How do you grip a surface that offers so few handles? The site on this target, an IPT/TIG domain-containing protein from Nocardia, is a patch of strands and loops rich in threonine, glycine and proline. With no charged side chains to pair with, a binder must work with hydroxyls, small nonpolar surfaces and exposed backbone. Ours is a nanobody, numbered sequentially along its chain rather than by an antibody scheme.

The target: MESAGPQSESGHLPVQRKNLHRTRRHRPTITSISPTSGPTTGGNSVTISGAGFTGPLTVRFGSTATTFTIDSATQITAVAPGGSGAMQVTVTGSGGTSNGLTYTYV

The starting nanobody: QVQLQESGGGLVQAGGSLRLSCAASGSGLNLDARGWYRQAPGKQRELVAVIFGKYIHYADSVKGRFTISRDNAKNTVYLQMDSLRPEDTAVYYCNAQDLARFAYPYWGQGTQVTVSS

In silico complex, binder last:
């Protein structure tokens, strides 16, 4: 597996990235998260399943970015941050932000 | 570019202690999240401990025995490992992540911890 590092060129994209808003890149999608709830203090692991988990990413619970590992193109393991209420979990890559799935703080 | 260097691994008797260090270097660093993972032969890499902001999490298998801490002035995180068991034998990797940016997590090259009975 192990492909070239992050500075691997995506430059076979012909033109400049201006493009970005009009150019269709593969945005990530999320199909499930487990667990779907956890303590308001956070710190627990949440497995995010989906597609398009390639390239540099961010993971957010609501507006709060958190730490994660990319397990594969279809799985991320994130650490839930502290929070309250119900928050949308999203993954953002160069192609945009995924759909959200609800994580409930209890 | 960020580089992480682990140190402090070695051979230790069961019941003993080790303290691992992970120093970060590079330019323009804003490493919000720091963690320790481990990989035993033939197994998948697993989370051991992570710290970001005020949040700390430990894997169930190490809770109560391991303590993660960090010294932001030295850009260094530590893993204090007490009451070590043979099943803690693994290569321990630190990682770091800039949560304000669109980035891959950075990884160190690993340090071996071997716990003998």
């Amino acid at each position: 597996m192990e492909s070239a590092g992050p500075q691997s060129e995506s430059g076979h994209l012909p033109v400049q990235r201006k493009n970005l808003h009009r150019t269709r890149r593969h945005r990530p999608t999320i199909t499930s998260i487990s667990p779907t709830s956890g303590p308001t203090t956070g710190g627990n692991s949440v497995t995010i399943s989906g597609a398009g988990f390639t390239g540099p990413l961010t993971v957010r619970f609501g507006s709060t970015a958190t730490t994660f590992t990319i397990d594969s193109a279809t799985q991320i393991t994130a650490v839930a941050p502290g929070g309250s209420g119900a928050m949308q979990v999203t993954v953002t890559g160069s192609g945009g932000t995924s759909n959200g799935l609800t994580y409930t703080y209890v | 570019q960020v580089q992480l260097q682990e140190s402090g691994g070695g051979l230790v008797q069961a019941g003993g202690s080790l303290r691992l260090s992970c120093a970060a270097s590079g330019s323009g660093l804003n490493l919000d999240a720091r963690g320790w993972y481990r990989q035993a032969p033939g197994k998948q890499r697993e989370l051991v401990a992570v710290i970001f902001g005020k949040y700390i999490h430990y894997a169930d298998s190490v809770k109560g025995r391991f303590t993660i801490s960090r010294d932001n002035a030295k850009n260094t995180v530590y893993l204090q490992m007490d009451s070590l068991r043979p099943e803690d034998t693994a290569v321990y990797y630190c990682n770091a992540q800039d949560l304000a940016r669109f980035a891959y997590p950075y990884w160190g090259q690993g340090t071996q911890v071997t716990v003998s009975s």

Every structure and binding verdict here is computed, and none is measured. Each round mutates the incumbent, the best design so far, and is judged against it.

Q: Should I expect F52L/L99K to leave binding intact, or change it?

A: Change it, for the worse, the prediction says. The binder's Phe52, in CDR2, rests on target Thr66, Thr67 and Pro81, while Leu99, in CDR3, covers target Ala65 and Thr66. The variant cannot be placed reliably. Burying lysine's charge may be costly, but either mutation could be responsible.

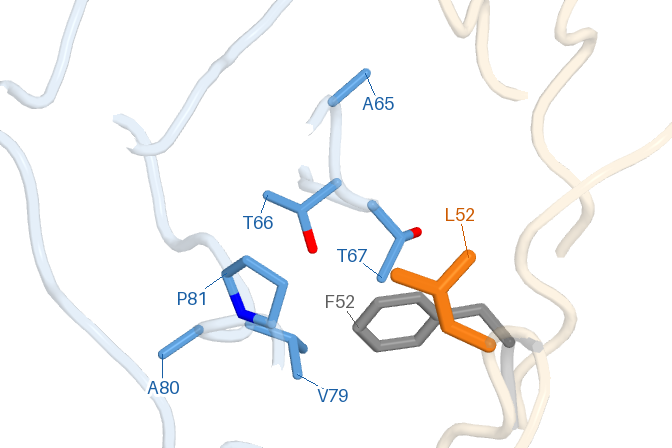
F52L overlaid on the earlier pose near target Thr66, Thr67 and Pro81, with the old side chain gray, the new orange and the target blue. These views use one predicted model apiece and draw its polar contacts as dashes; the text follows the consensus of the predictions, so the two can differ.

Q: Is Q97Y/Y104W a neutral change for binding?

A: No, it's predicted to be detrimental. In CDR3, Gln97 hydrogen-bonds to target Thr67 and the Phe68 backbone, and Tyr104 to the target's Gly55 backbone. Both replacements are bulkier and plausibly disturb those bonds, though no dependable pose emerges to show it.

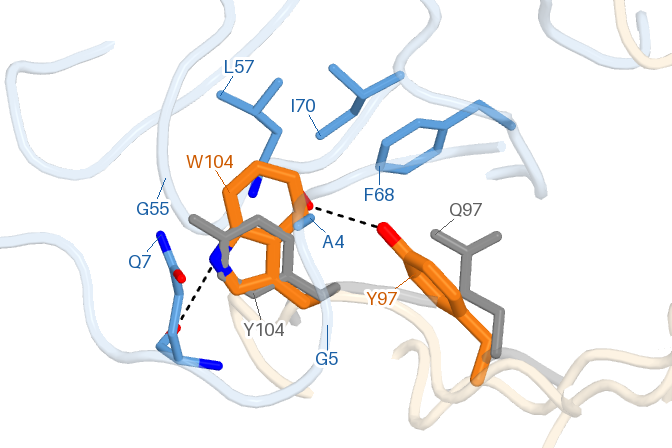
Q97Y/Y104W with target Gly55, Leu57, Phe68 and Ile70.

Q: Might Y55S make this a weaker binder?

A: Not weaker; stronger, in fact, as modelled. CDR2's Tyr55 leans on target Gly82, whereas serine makes no lasting contact. That doesn't explain the gain, but Ser55 joins the incumbent.

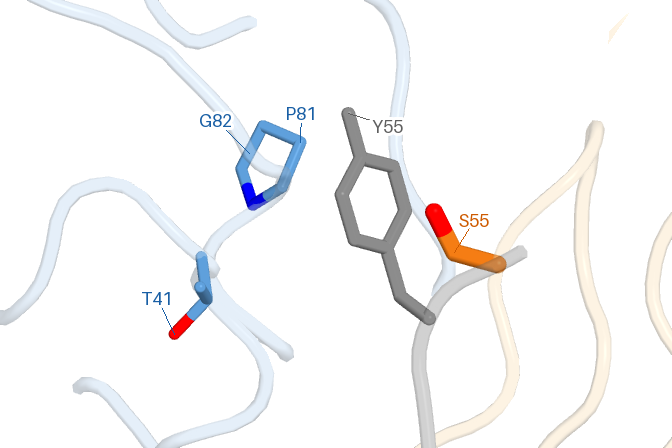
Y55S beside target Thr41, Pro81 and Gly82.

Q: Will V50M preserve binding or alter it?

A: Alter it, with weaker binding predicted. Val50 in CDR2 meets target Val79, and with methionine the pose becomes uncertain. The longer side chain may not fit where a compact one does.

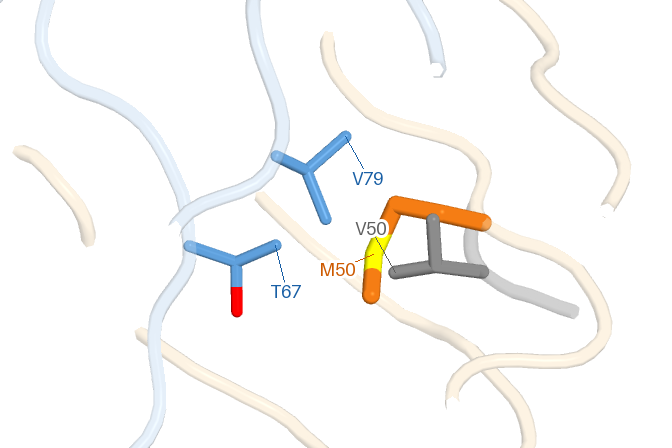
V50M beside target Thr67 and Val79.

Q: Is F102P neutral as far as binding goes?

A: No, it's computed to be beneficial, and it stays. CDR3's Phe102 spans target Pro56, Leu57, Thr58 and Thr92. Proline keeps just Pro56 and Leu57, but the binder's neighboring Ala103 gains a backbone-to-backbone hydrogen bond with target Leu57. Removing the bulky ring may let the two main chains meet.

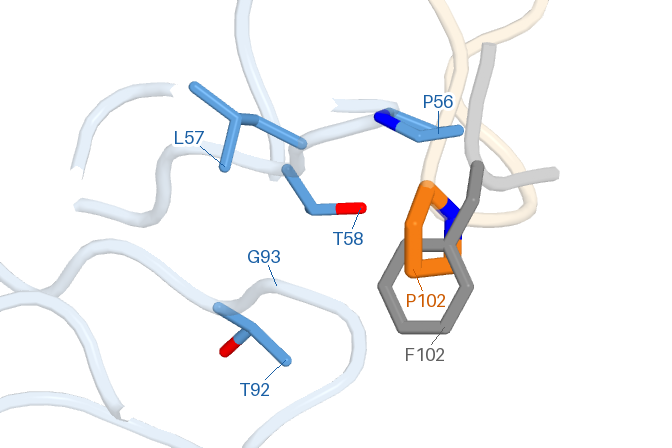
F102P among target Pro56, Leu57, Thr58 and Thr92.

Q: Can you tell me whether F52A weakens binding?

A: Yes, a weaker binder is predicted. Phe52 now lies against target Thr67 and Val79, and alanine holds on to neither. A lone methyl group seems too short to reach them.

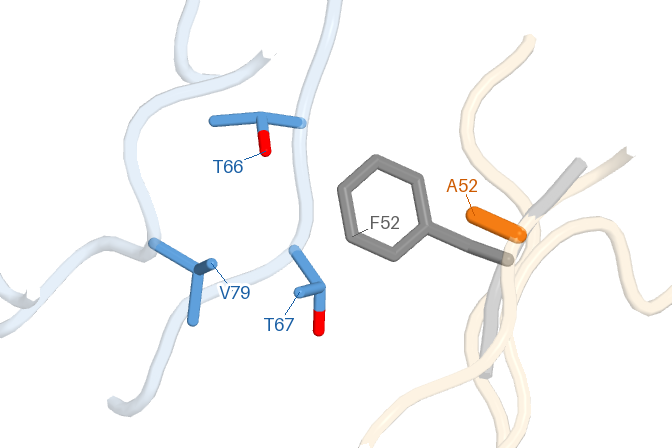
F52A near target Thr66, Thr67 and Val79.

Q: Should I expect H57L/P105M to leave binding as it is?

A: No, expect a large change for the worse. CDR2's His57 lies over target Gly42 and Gly43, and CDR3's Pro105 touches target Phe68. The variant finds no convincing placement. It gives up both a flat ring and a backbone restraint, and either could matter.

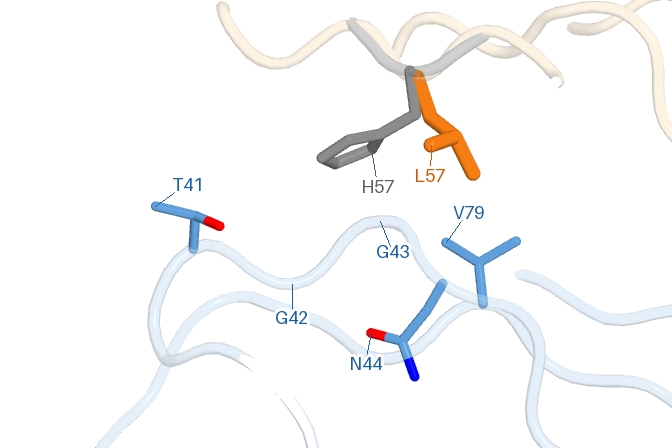
H57L overlaid on the earlier pose by target Gly42, Gly43 and Val79.

Q: Is H57Y/A103S a neutral pair?

A: No, it's beneficial in the model, and both carry forward. Tyr57 keeps histidine's contacts with target Gly42 and Gly43, adds Val79 and Pro81, and hydrogen-bonds to the Gly82 backbone. Glycines leave room for a ring to lie close to the main chain. Ser103 retains alanine's backbone bond to target Leu57. The new contacts point to tyrosine, though the pair is not separated.

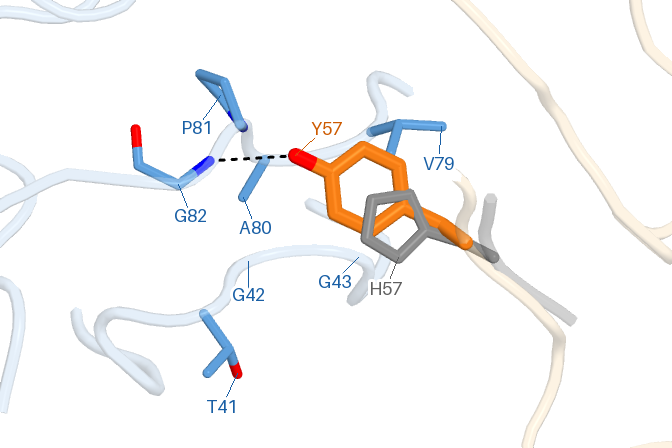
H57Y with target Gly42, Gly43, Val79, Pro81 and Gly82.

Q: I wonder, does F52K/R101H make a weaker binder?

A: Yes, much weaker by prediction. Phe52 sits on target Thr67, while CDR3's Arg101 only grazes target Leu57 and Thr58. No trustworthy pose remains. Lysine has no charged partner here and is the likelier culprit, but that is inference.

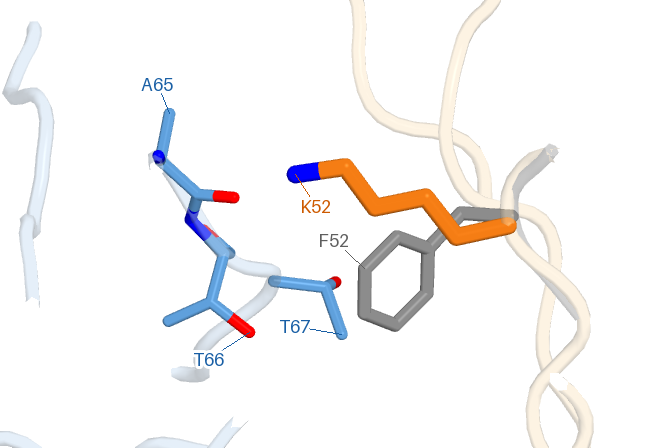
F52K overlaid on the earlier pose beside target Ala65, Thr66 and Thr67.

Q: Does L99S leave binding intact, or change it?

A: It changes predicted binding sharply for the worse. Leu99 covers target Ala65, Thr66 and Thr67, whereas serine merely brushes Thr58, Ala65 and Thr66. Threonine carries a methyl as well as a hydroxyl, and this stretch apparently needs nonpolar cover.

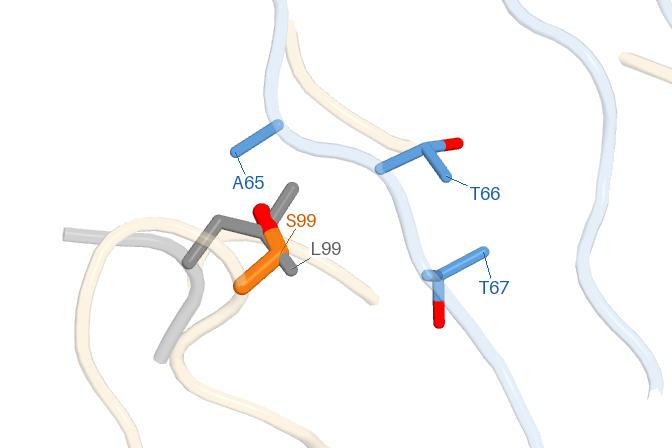
L99S beside target Ala65, Thr66 and Thr67.

Q: Would F52Y/S103G count as neutral?

A: No, it's modelled as detrimental. Tyr52 trades phenylalanine's contact with target Thr67 for a hydrogen bond to Thr66, and Gly103 keeps the backbone bond to target Leu57. The new bond may not repay the lost packing, or glycine may loosen the loop.

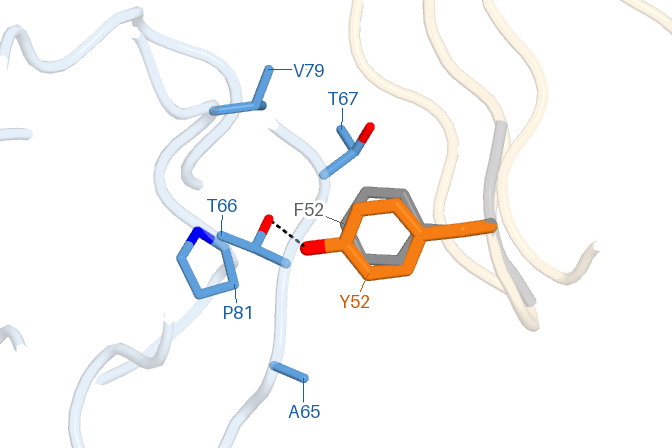
F52Y near target Thr66, Thr67, Val79 and Pro81.

Q: Might S55Y weaken the binder?

A: No, it's predicted to strengthen it, so tyrosine returns. Where serine has no stable contact, Tyr55 meets target Pro81 and Gly82 and hydrogen-bonds to the Gly82 backbone. The binder's Phe52 also reaches target Pro81, and its Tyr57 bonds to the target's Thr41 backbone. This reverses an earlier gain, so the position's preference seems to depend on its surroundings, which now include Tyr57.

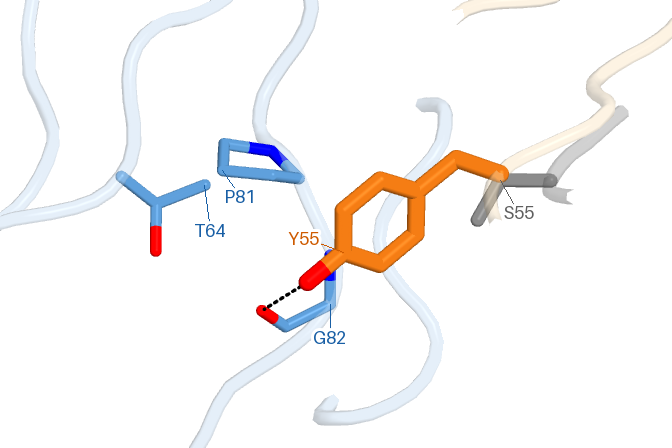
S55Y beside target Thr64, Pro81 and Gly82.

Q: Should I expect Y104L to change binding?

A: Expect it to stay about the same. Leucine keeps tyrosine's contacts with target Gly55 and Pro56 but loses Ile70 and the Gly55 hydrogen bond. The binder's Tyr55 and Arg101 also lose hydrogen bonds, to target Gly82 and Thr58. These losses seem to cost little, but without a gain the incumbent stands.

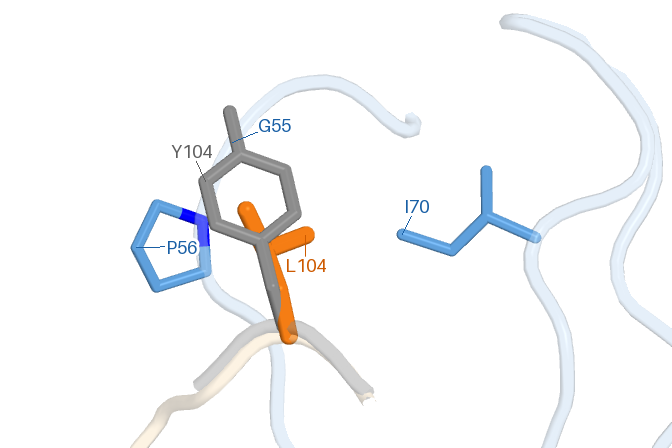
Y104L against target Gly55, Pro56 and Ile70.

Q: Is F52M/P102L neutral for binding?

A: No, the prediction finds it beneficial, and both are kept. Met52 holds target Thr66 and Thr67 and swaps Pro81 for Val79. Leu102 extends proline's reach from target Pro56 and Leu57 to Thr92 and Gly93. The binder's Leu47 gains target Val79 and its Leu99 gains Thr67, while its Val50 and Tyr55 give up contacts. Flexible nonpolar chains may follow this surface better than rings, though the credit cannot be divided.

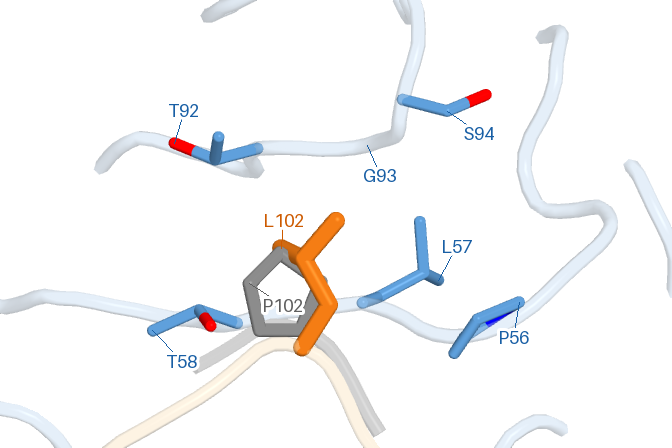
P102L among target Pro56, Leu57, Thr92 and Gly93.

Q: Could you tell me if Y58F/Y104L makes a weaker binder?

A: Not weaker but stronger, as computed, and the pair enters the incumbent. CDR2's Tyr58 has no persistent contact, and Phe58 just skims target Gly43. Leu104 again drops the hydrogen bond, but now keeps target Ile70 along with Gly55 and Pro56. Y104L alone was neutral in an earlier background, so Phe58 or the changed surroundings may account for the difference.

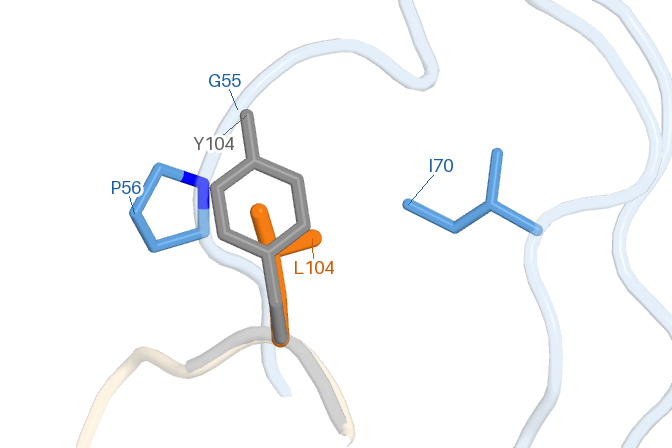
Y104L with target Gly55, Pro56 and Ile70.

Q: Will L104I leave binding intact, or shift it?

A: Leave it essentially intact, the model suggests. Isoleucine retains target Gly55 and Pro56 but misses Ile70. The exact branching seems to matter little, and Leu104 stays.

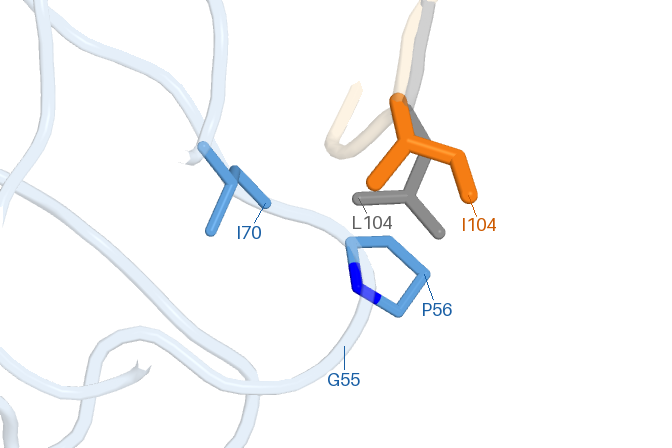
L104I against target Gly55, Pro56 and Ile70.

Q: Is Q97P/L104F a neutral change?

A: No, it's predicted to be severely detrimental, and the pose is no longer reliable. Proline cannot reproduce Gln97's hydrogen bonds to target Thr67 and Phe68. Phenylalanine replaces leucine against target Gly55, Pro56 and Ile70, where tyrosine's ring has already fitted, so suspicion falls mainly on proline.

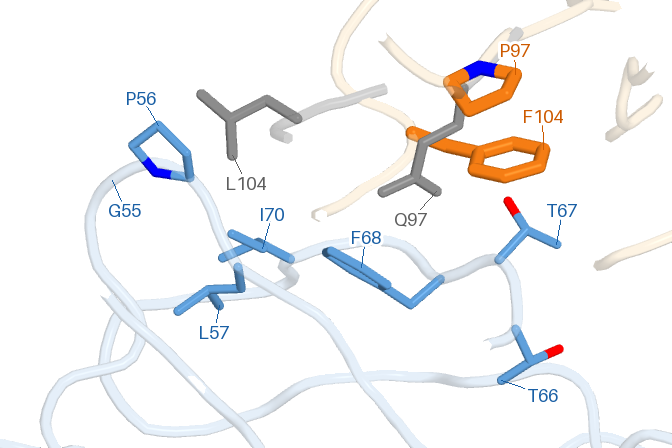
Q97P/L104F overlaid on the earlier pose near target Gly55, Pro56, Thr67 and Phe68.

Q: I was wondering whether M52Y/Q97S weakens binding.

A: Yes, greatly, in the prediction. Met52 covers target Thr66, Thr67 and Val79, and Gln97 bridges target Thr67 and Phe68. The variant has no settled pose. Serine is probably too short for that bridge, though Tyr52 has also appeared in a losing pair before.

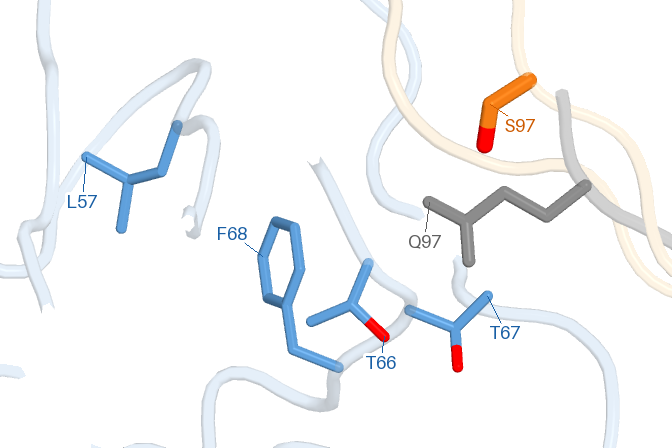
Q97S near target Leu57, Thr66, Thr67 and Phe68.

Q: Should I expect L99D/R101L to preserve binding, or change it?

A: Change it, with far poorer binding predicted and no credible placement. Arg101 has only a light touch on target Leu57 and Thr58, but Leu99 covers target Ala65, Thr66 and Thr67. Aspartate's charge probably suits that patch poorly, consistent with the serine result, though R101L may contribute.

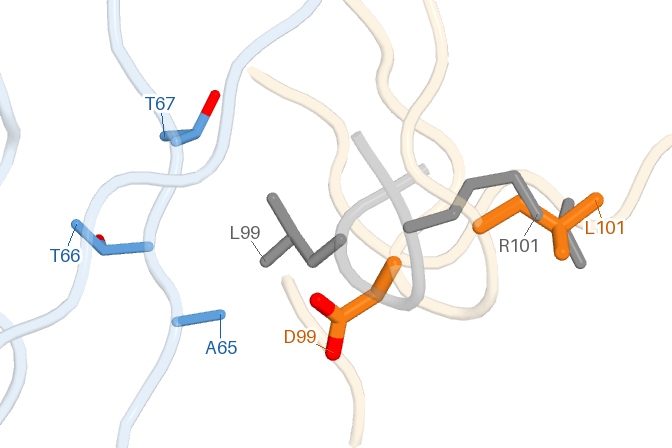
L99D/R101L overlaid on the earlier pose beside target Ala65, Thr66 and Thr67.

The best design overall carries F52M/H57Y/Y58F/F102L/A103S/Y104L. It is predicted to bind far better than the start, with a confidently modelled interface.

Its sequence: QVQLQESGGGLVQAGGSLRLSCAASGSGLNLDARGWYRQAPGKQRELVAVIMGKYIYFADSVKGRFTISRDNAKNTVYLQMDSLRPEDTAVYYCNAQDLARLSLPYWGQGTQVTVSS

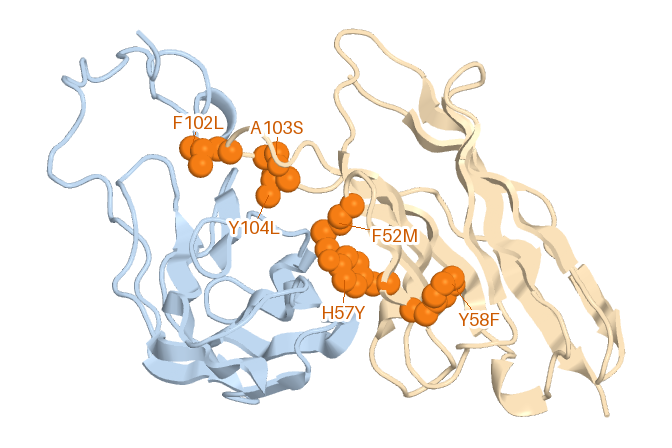
The final complex, with the target pale blue, the binder pale orange and side chains that differ from the start as orange spheres.

So what does this target want? The predictions favor nonpolar cover anchored by a few hydrogen bonds, mostly to its backbone. In CDR3, they favor Leu99 over target Ala65 to Thr67, and Gln97 bonding to target Thr67 and Phe68, although glutamine is only ever replaced in paired mutations. Leucine at binder positions 102 and 104 flanks target Pro56, with isoleucine about as good at 104. Between them, the main chain of binder residue 103 bonds to target Leu57.

In CDR2, they favor a sizeable nonpolar side chain at 52, methionine in the best design, a compact valine at 50, and Tyr57 over the target's glycine-rich loop. Binder position 55 depends on context. The framework completes the grip, with Tyr37 and Trp107 on target Thr69 and Leu47 on target Val79.

The predictions disfavor shrinking binder residue 52 to alanine or 99 to serine, and lengthening 50 to methionine. Every variant that places a charge at 52 or 99, or gives up Gln97, also fares worse.